# Nanobody recognition of a strand and its flanking loops in a HIT family protein

An aspartate stood out on a strand of the target, a HIT family protein, in a site that also took in the end of a helix and several loops. The binder was a nanobody of 118 residues, numbered here sequentially rather than by an antibody scheme. All structures and changes in binding were computed, and none was measured in the laboratory.

Target sequence: MSGCVFCGIVAGEVPAFTVTDEPDGVAFLDTRPVFKGHVLVVPRTHLVTIADLPAETLPGYFRLVRRIAVAVQSGLGSGGTFVAMNNTVSQSVPHLHTHVVPRTKGDGLRGFFWPRTRYADDDEAKGFAERISAALA

Starting nanobody: EVQLLESGGGEVQPGGSLRLSCAASGFTLSSYNMHWYRQAPGKQREWVSTISSDGSTAYAESVKGRFTISRDNAKNTLYLQMSSLRAEDTAVYYCARRILGVRAGTVWGQGTLVTVKP

Predicted complex (target, then binder):
Amino acid sequence: MSGCVFCGIVAGEVPAFTVTDEPDGVAFLDTRPVFKGHVLVVPRTHLVTIADLPAETLPGYFRLVRRIAVAVQSGLGSGGTFVAMNNTVSQSVPHLHTHVVPRTKGDGLRGFFWPRTRYADDDEAKGFAERISAALA
Amino acid sequence: EVQLLESGGGEVQPGGSLRLSCAASGFTLSSYNMHWYRQAPGKQREWVSTISSDGSTAYAESVKGRFTISRDNAKNTLYLQMSSLRAEDTAVYYCARRILGVRAGTVWGQGTLVTVKP
Repeated sequence: MSGCVFCGIVAGEVPAFTVTDEPDGVAFLDTRPVFKGHVLVVPRTHLVTIADLPAETLPGYFRLVRRIAVAVQSGLGSGGTFVAMNNTVSQSVPHLHTHVVPRTKGDGLRGFFWPRTRYADDDEAKGFAERISAALA
Repeated sequence: EVQLLESGGGEVQPGGSLRLSCAASGFTLSSYNMHWYRQAPGKQREWVSTISSDGSTAYAESVKGRFTISRDNAKNTLYLQMSSLRAEDTAVYYCARRILGVRAGTVWGQGTLVTVKP
């Protein structure tokens, strides 16, 4: 079945620069990296967003993400990492993937936290907090 | 030369069992993560199971509890023990080793056909 390039990479049908291929997932280079060494970490099963990860698979998947972040920093000599995922909005491939991006002081990746906005007042902020809290399962 | 050779496929009834073998040559099988995949006619190839070099294993949800991946390091051979077989398990089964850091890097065997007859 077509459509999911990351399923193709997991299946070995689509080529990639594979960093590791393990029970907990597959890691490979992003072909259009934010900075060179940008790794994508995917589960082996076609899951779309973080909400789709079964509870029993969370520890293994995120241990792999952690190991990749360490390896990017130590192996490339980077100053750190930015670790993120897009869930639905801005998710160009609808197969869950965690970005692990090498960072260097002054590299310009500030836009994740900018521009900033403000609440009109404490009541608006309280309302957001209450709505999120009430929705927690 | 790196080669993988699958065997053990055949016809079985629903509920039956088969053990697939994958003989590896040209490399030490236990030094690599090894995988089983399958491809049903007209369908995309799908991952079945992985055994890592340290022995940890993982399975696709559709086969958990029914299939067991293992290896025999002395024989340099990977196995897939399949039980409680169902019609939807009918496929050509492949073993594979991924070559890390290389864009076109998977070593495949030729495949072995498993047919589960109704």

At the start, the target's aspartate, D21, met binder residues N33 and H35 of CDR1 and R98 of CDR3. CDR3 also ran along target residues P15 to T20, CDR2 covered target P23, and the framework touched target V10 to E13 and R44.

1. The first candidate carried G101V/V102T in CDR3, where G101 shared a backbone hydrogen bond with target T18 and V102 grazed target A16 and F17. The pair was predicted to boost binding and became the working design. The T18 bond persisted, binder A104 gained a backbone bond to target A16, and binder T106 settled against target G12. The loop may have been better seated, though neither edit could be credited alone.

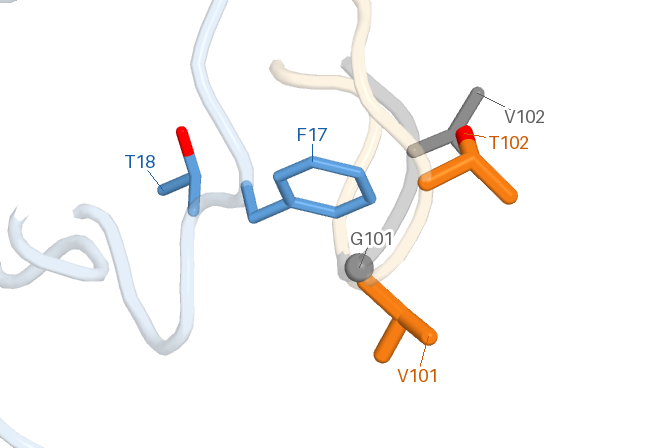
G101V/V102T beside target F17 and T18, with old side chains gray, new ones orange and target residues blue. Only one of the repeated predictions is pictured each time, with dashes for its possible hydrogen bonds; only those that persist from model to model count as bonds in the text.

2. A104I enlarged the CDR3 alanine whose backbone bonded to target A16. Predicted affinity decreased sharply. The isoleucine lost that bond and only brushed target P15, suggesting that a bulky side chain kept the two backbones apart.

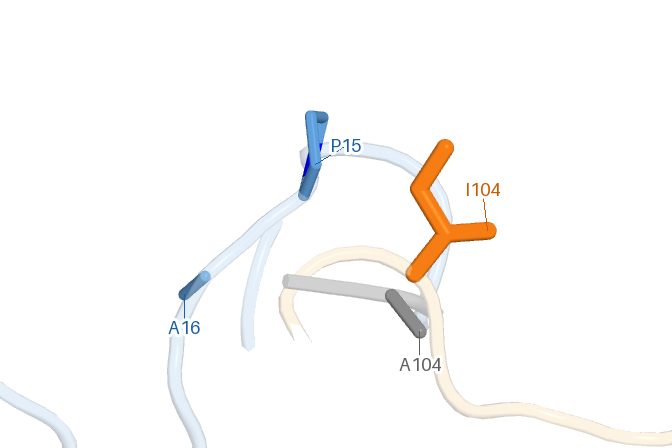
A104I near target P15 and A16.

3. R98K replaced an arginine that formed a salt bridge with target D21, lay against T18 and hydrogen-bonded to the backbone of I9 and V10. This candidate came out far behind in the prediction. Lysine kept the salt bridge but lost both bonds to the helix, probably because a single amine could not span as many partners as a guanidinium group.

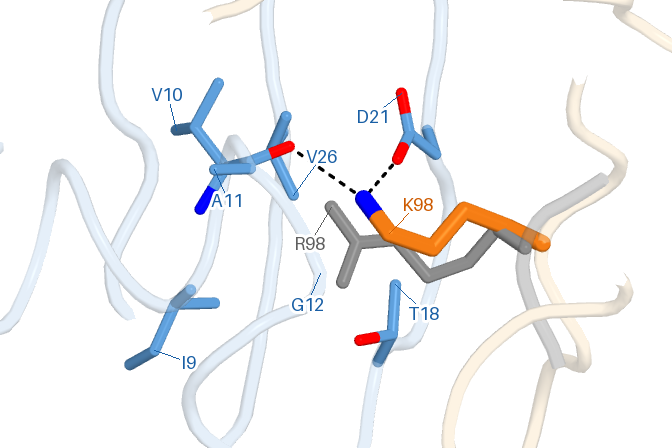
R98K among target I9, V10, T18 and D21.

4. A104I/G105T altered both the alanine bonded to target A16 and a glycine that lightly touched target G12 and P15. The predicted effect was strongly negative. T105 bonded to the G12 backbone and rested on P15, but I104 had no stable contact. The threonine's gains apparently could not offset the isoleucine.

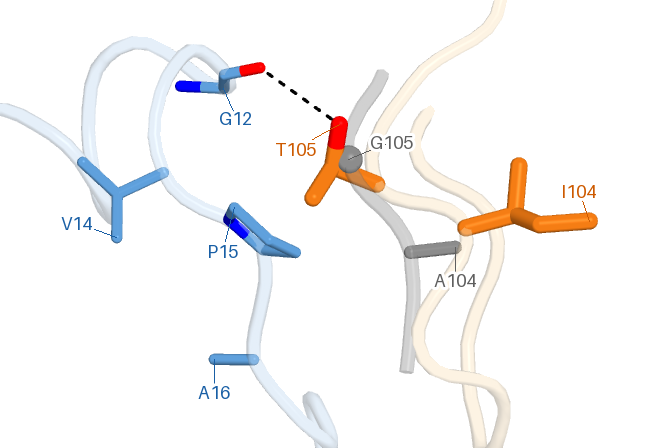
A104I/G105T with target G12, V14, P15 and A16.

5. L100F put an aromatic ring in place of the CDR3 leucine lying on target T18 and T20. By the model, the candidate was far less likely to bind. No reliable pose emerged, so contacts could not explain the loss, although the ring may have been too large for this spot.

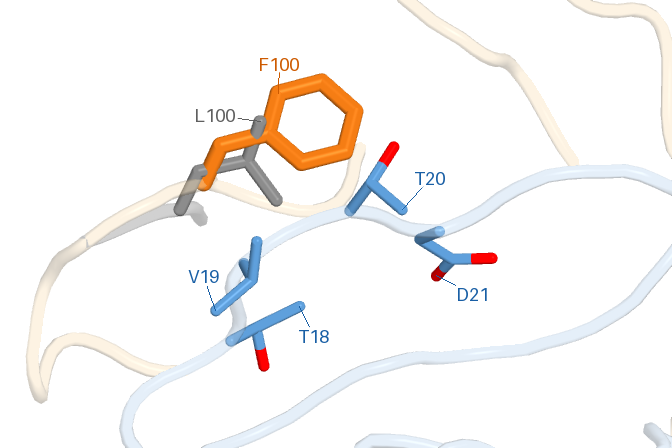
L100F along target T18 to D21.

6. R98G/A104L removed the arginine linking target D21 to the helix and enlarged the alanine paired with target A16. The edits were predicted to diminish binding greatly. The binder could not be placed with confidence, and either edit might have been responsible, given the earlier single edits at these positions.

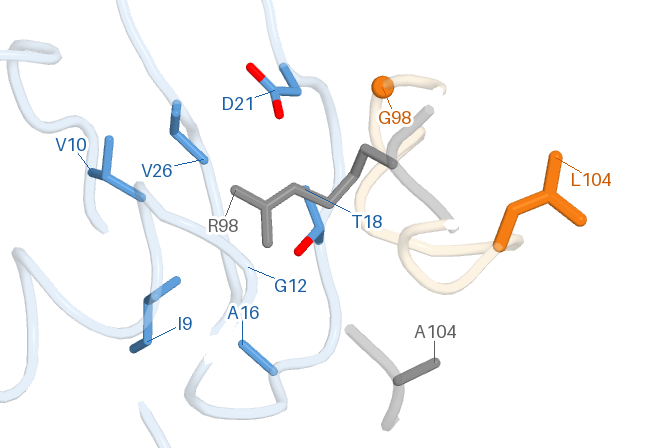
R98G/A104L overlaid on the working design's pose, near target I9, V10, A16 and D21.

7. In A104P/T106N, the original residues had contacted target A16 and G12, respectively. Predicted affinity fell steeply, and the pose was uncertain. Proline lacks an amide hydrogen and restricts the backbone, which could have disrupted pairing with A16, but its effect was not separated from the asparagine's.

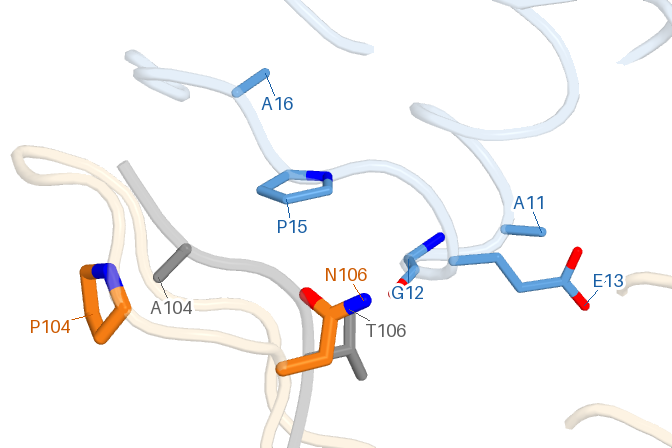
A104P/T106N overlaid on the working design's pose, near target G12, P15 and A16.

8. L100I/R103Q changed the leucine on target T18 and T20 and an arginine resting against target F17. The prediction put this candidate far behind, with no dependable arrangement of the chains. Altered branching or a shorter side chain might have loosened the fit of CDR3, but the cause remained unresolved.

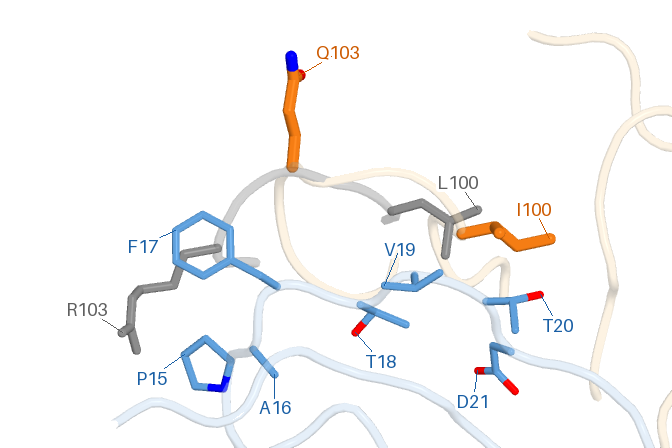
L100I/R103Q overlaid on the working design's pose, beside target F17, T18 and T20.

9. T106F replaced the CDR3 threonine that touched target G12. The predicted effect was positive, and the edit joined the working design. Phenylalanine covered both A11 and G12, small target residues that plausibly left room for a broad ring. The gain came despite loss of the bond between binder A104 and target A16.

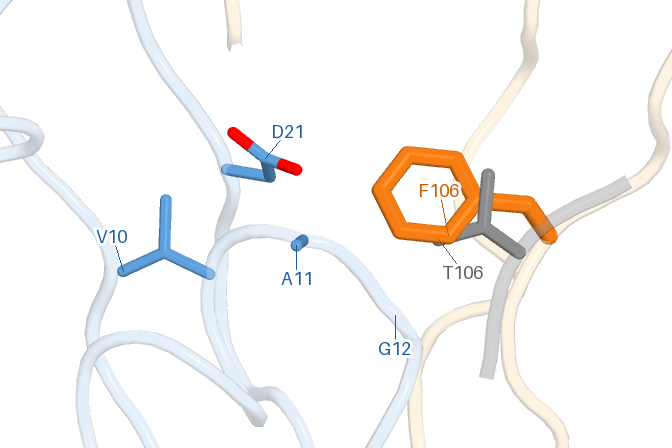
T106F beside target V10, A11 and G12.

10. S52D/F106P changed a CDR2 serine on target P23 and the phenylalanine on target A11 and G12. Predicted affinity decreased. D52 still touched P23, while P106 kept only G12. Reduced coverage of the helix end could have been the cause, as could an added negative charge near the target's acidic D21 and E22.

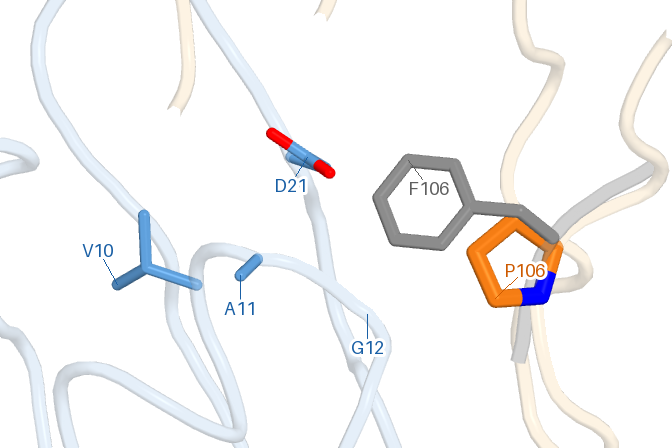
F106P beside target V10, A11 and G12.

11. T102V/A104G restored valine where threonine had skimmed target A16 to T18, and trimmed an alanine that by then had no steady contact. The candidate came out ahead in the prediction and became the working design. G104 regained the backbone bond to A16, V102 remained peripheral, and binder R45 gained hydrogen bonds to target A11 and E13. Glycine may have eased the backbone's approach, although it was not tested alone.

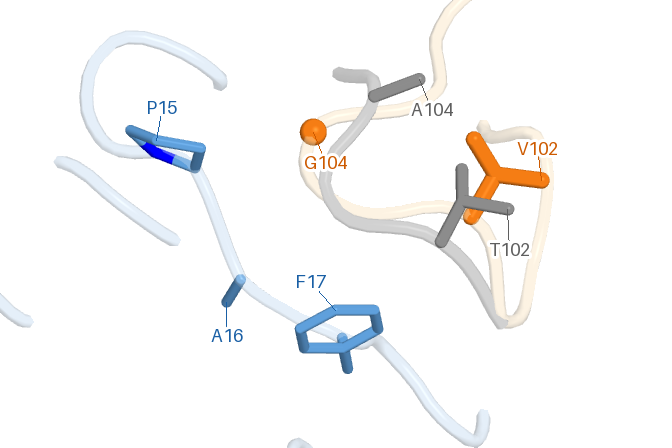
T102V/A104G along target P15, A16 and F17.

12. R98K was made in this new background, where the arginine hydrogen-bonded to target T18 as well as engaging I9, V10 and D21. It was predicted to diminish binding severely. Lysine retained T18 and D21 but again lost the helix backbone, supporting the inference that charge alone was insufficient.

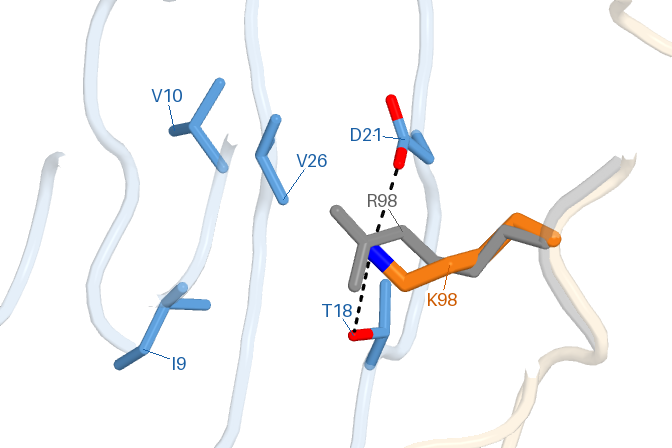
R98K with target I9, V10, T18 and D21.

13. T50L/A58L enlarged two CDR2 residues that sat against target P23. The model rated this candidate less likely to bind. Both leucines touched P23 and L50 reached target E22, but binder Y37 lost its hydrogen bonds to target V10 and R44. The extra bulk may have shifted the neighbouring framework.

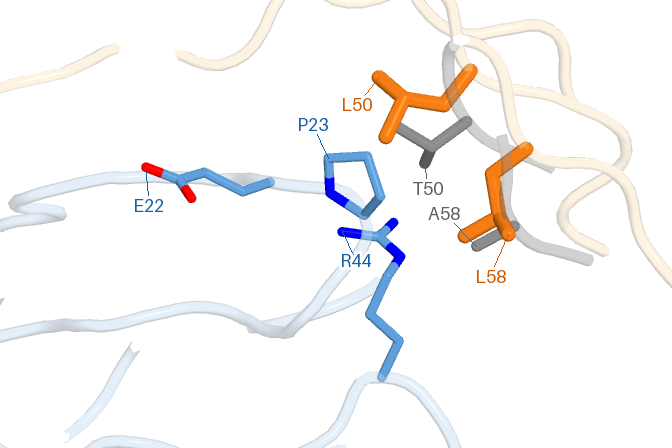
T50L/A58L near target E22, P23 and R44.

14. H35D/G104I replaced a histidine hydrogen-bonded to target D21 and the glycine paired with target A16. A large decrease in predicted affinity followed, with no trustworthy pose. Isoleucine at 104 had already been unfavorable, and D35 might also have repelled D21.

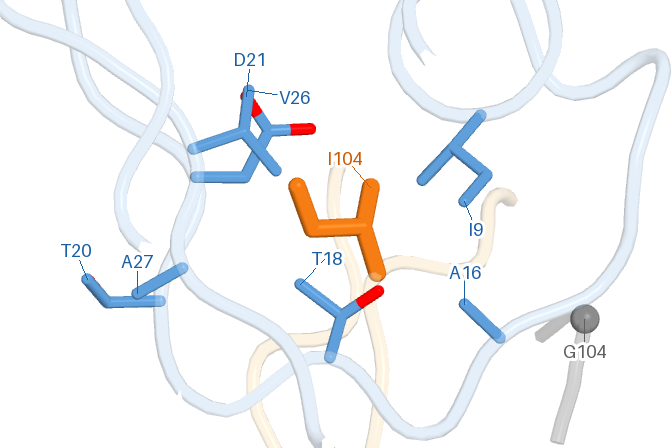
G104I overlaid on the working design's pose, with target A16, T18 and D21.

15. N33T exchanged the CDR1 asparagine that bonded to the backbone of target D21. Predicted binding was essentially unchanged, and the working design kept N33. Threonine made the same bond and also leaned on D21, so another small polar residue seemed able to serve.

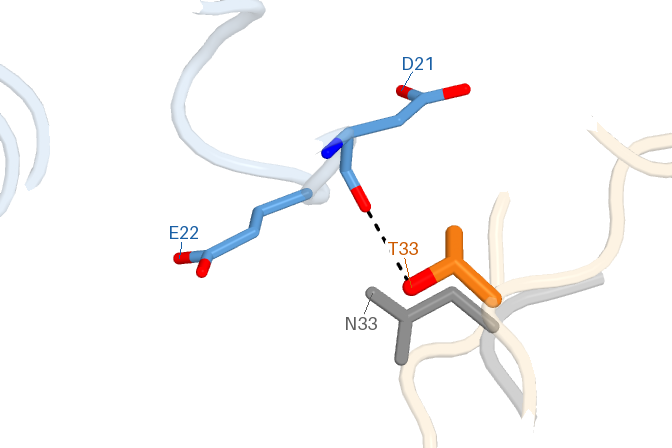
N33T beside target D21 and E22.

16. R98N/L100D changed the arginine spanning the target's helix and strand, together with the leucine on target T18, V19 and T20. The predicted effect was heavily negative, and the complex had no well-defined pose. Likely causes included the lost salt bridge and an acid replacing a nonpolar contact near target D21.

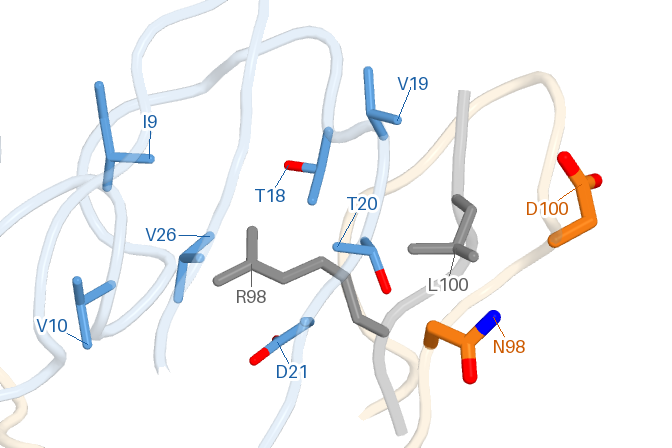
R98N/L100D overlaid on the working design's pose, near target I9, V10 and T18 to D21.

17. N33Y/T57N replaced the asparagine bonded to target D21 and a CDR2 threonine in faint contact with target P23. This candidate came out behind in the prediction. Y33 lay on target E22 and P23 without the backbone bond, N57 made no lasting contact, and binder S52 lost touch with P23. The ring's packing may have been a poor exchange for the hydrogen bond.

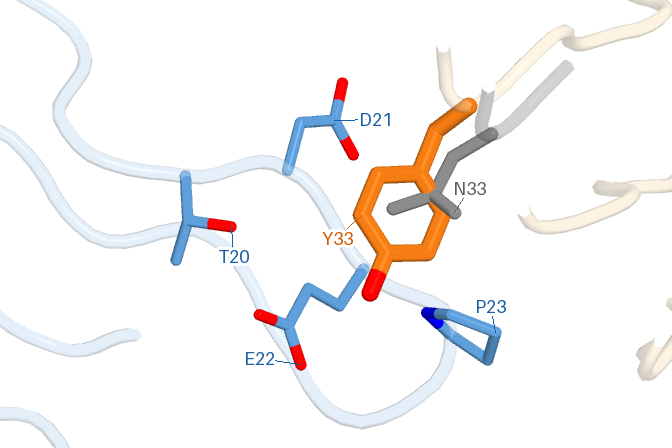
N33Y along target T20 to P23.

The best design was candidate 11, which differed from the start by G101V/A104G/T106F. It came out far ahead of the start in the prediction, with a confidently modelled interface.

Final nanobody: EVQLLESGGGEVQPGGSLRLSCAASGFTLSSYNMHWYRQAPGKQREWVSTISSDGSTAYAESVKGRFTISRDNAKNTLYLQMSSLRAEDTAVYYCARRILVVRGGFVWGQGTLVTVKP

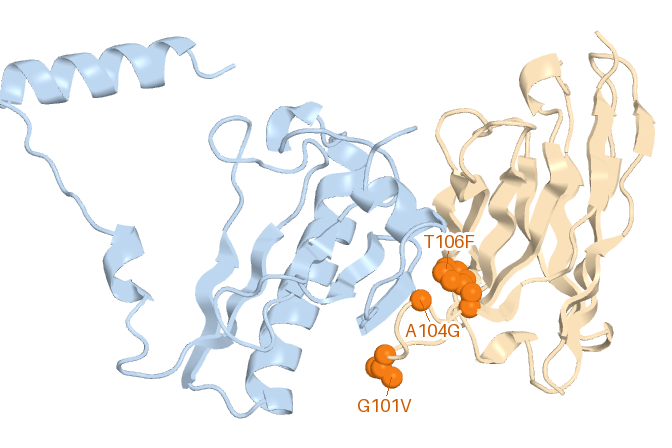
The final complex, with the target pale blue, the binder pale orange and the side chains that differ from the start as orange spheres.

Against this target, the predictions favored arginine at binder position 98, joining target D21 to the backbone of I9 and V10, and leucine at 100 over target T18 to T20. They favored a CDR3 whose backbone paired with target T18 and A16, with valine accepted at 101, a very small residue at 104 and phenylalanine at 106 beside target G12. Around this core, the preferred design kept H35 and a small polar residue at 33 facing target D21, compact CDR2 residues over target P23, and framework hydrogen bonds from Y37 and R45. The clearest things to avoid were lysine at 98, phenylalanine at 100 and bulk at 104. Paired edits argued less directly against acids near target D21, proline at 104 or 106, and larger side chains around target P23.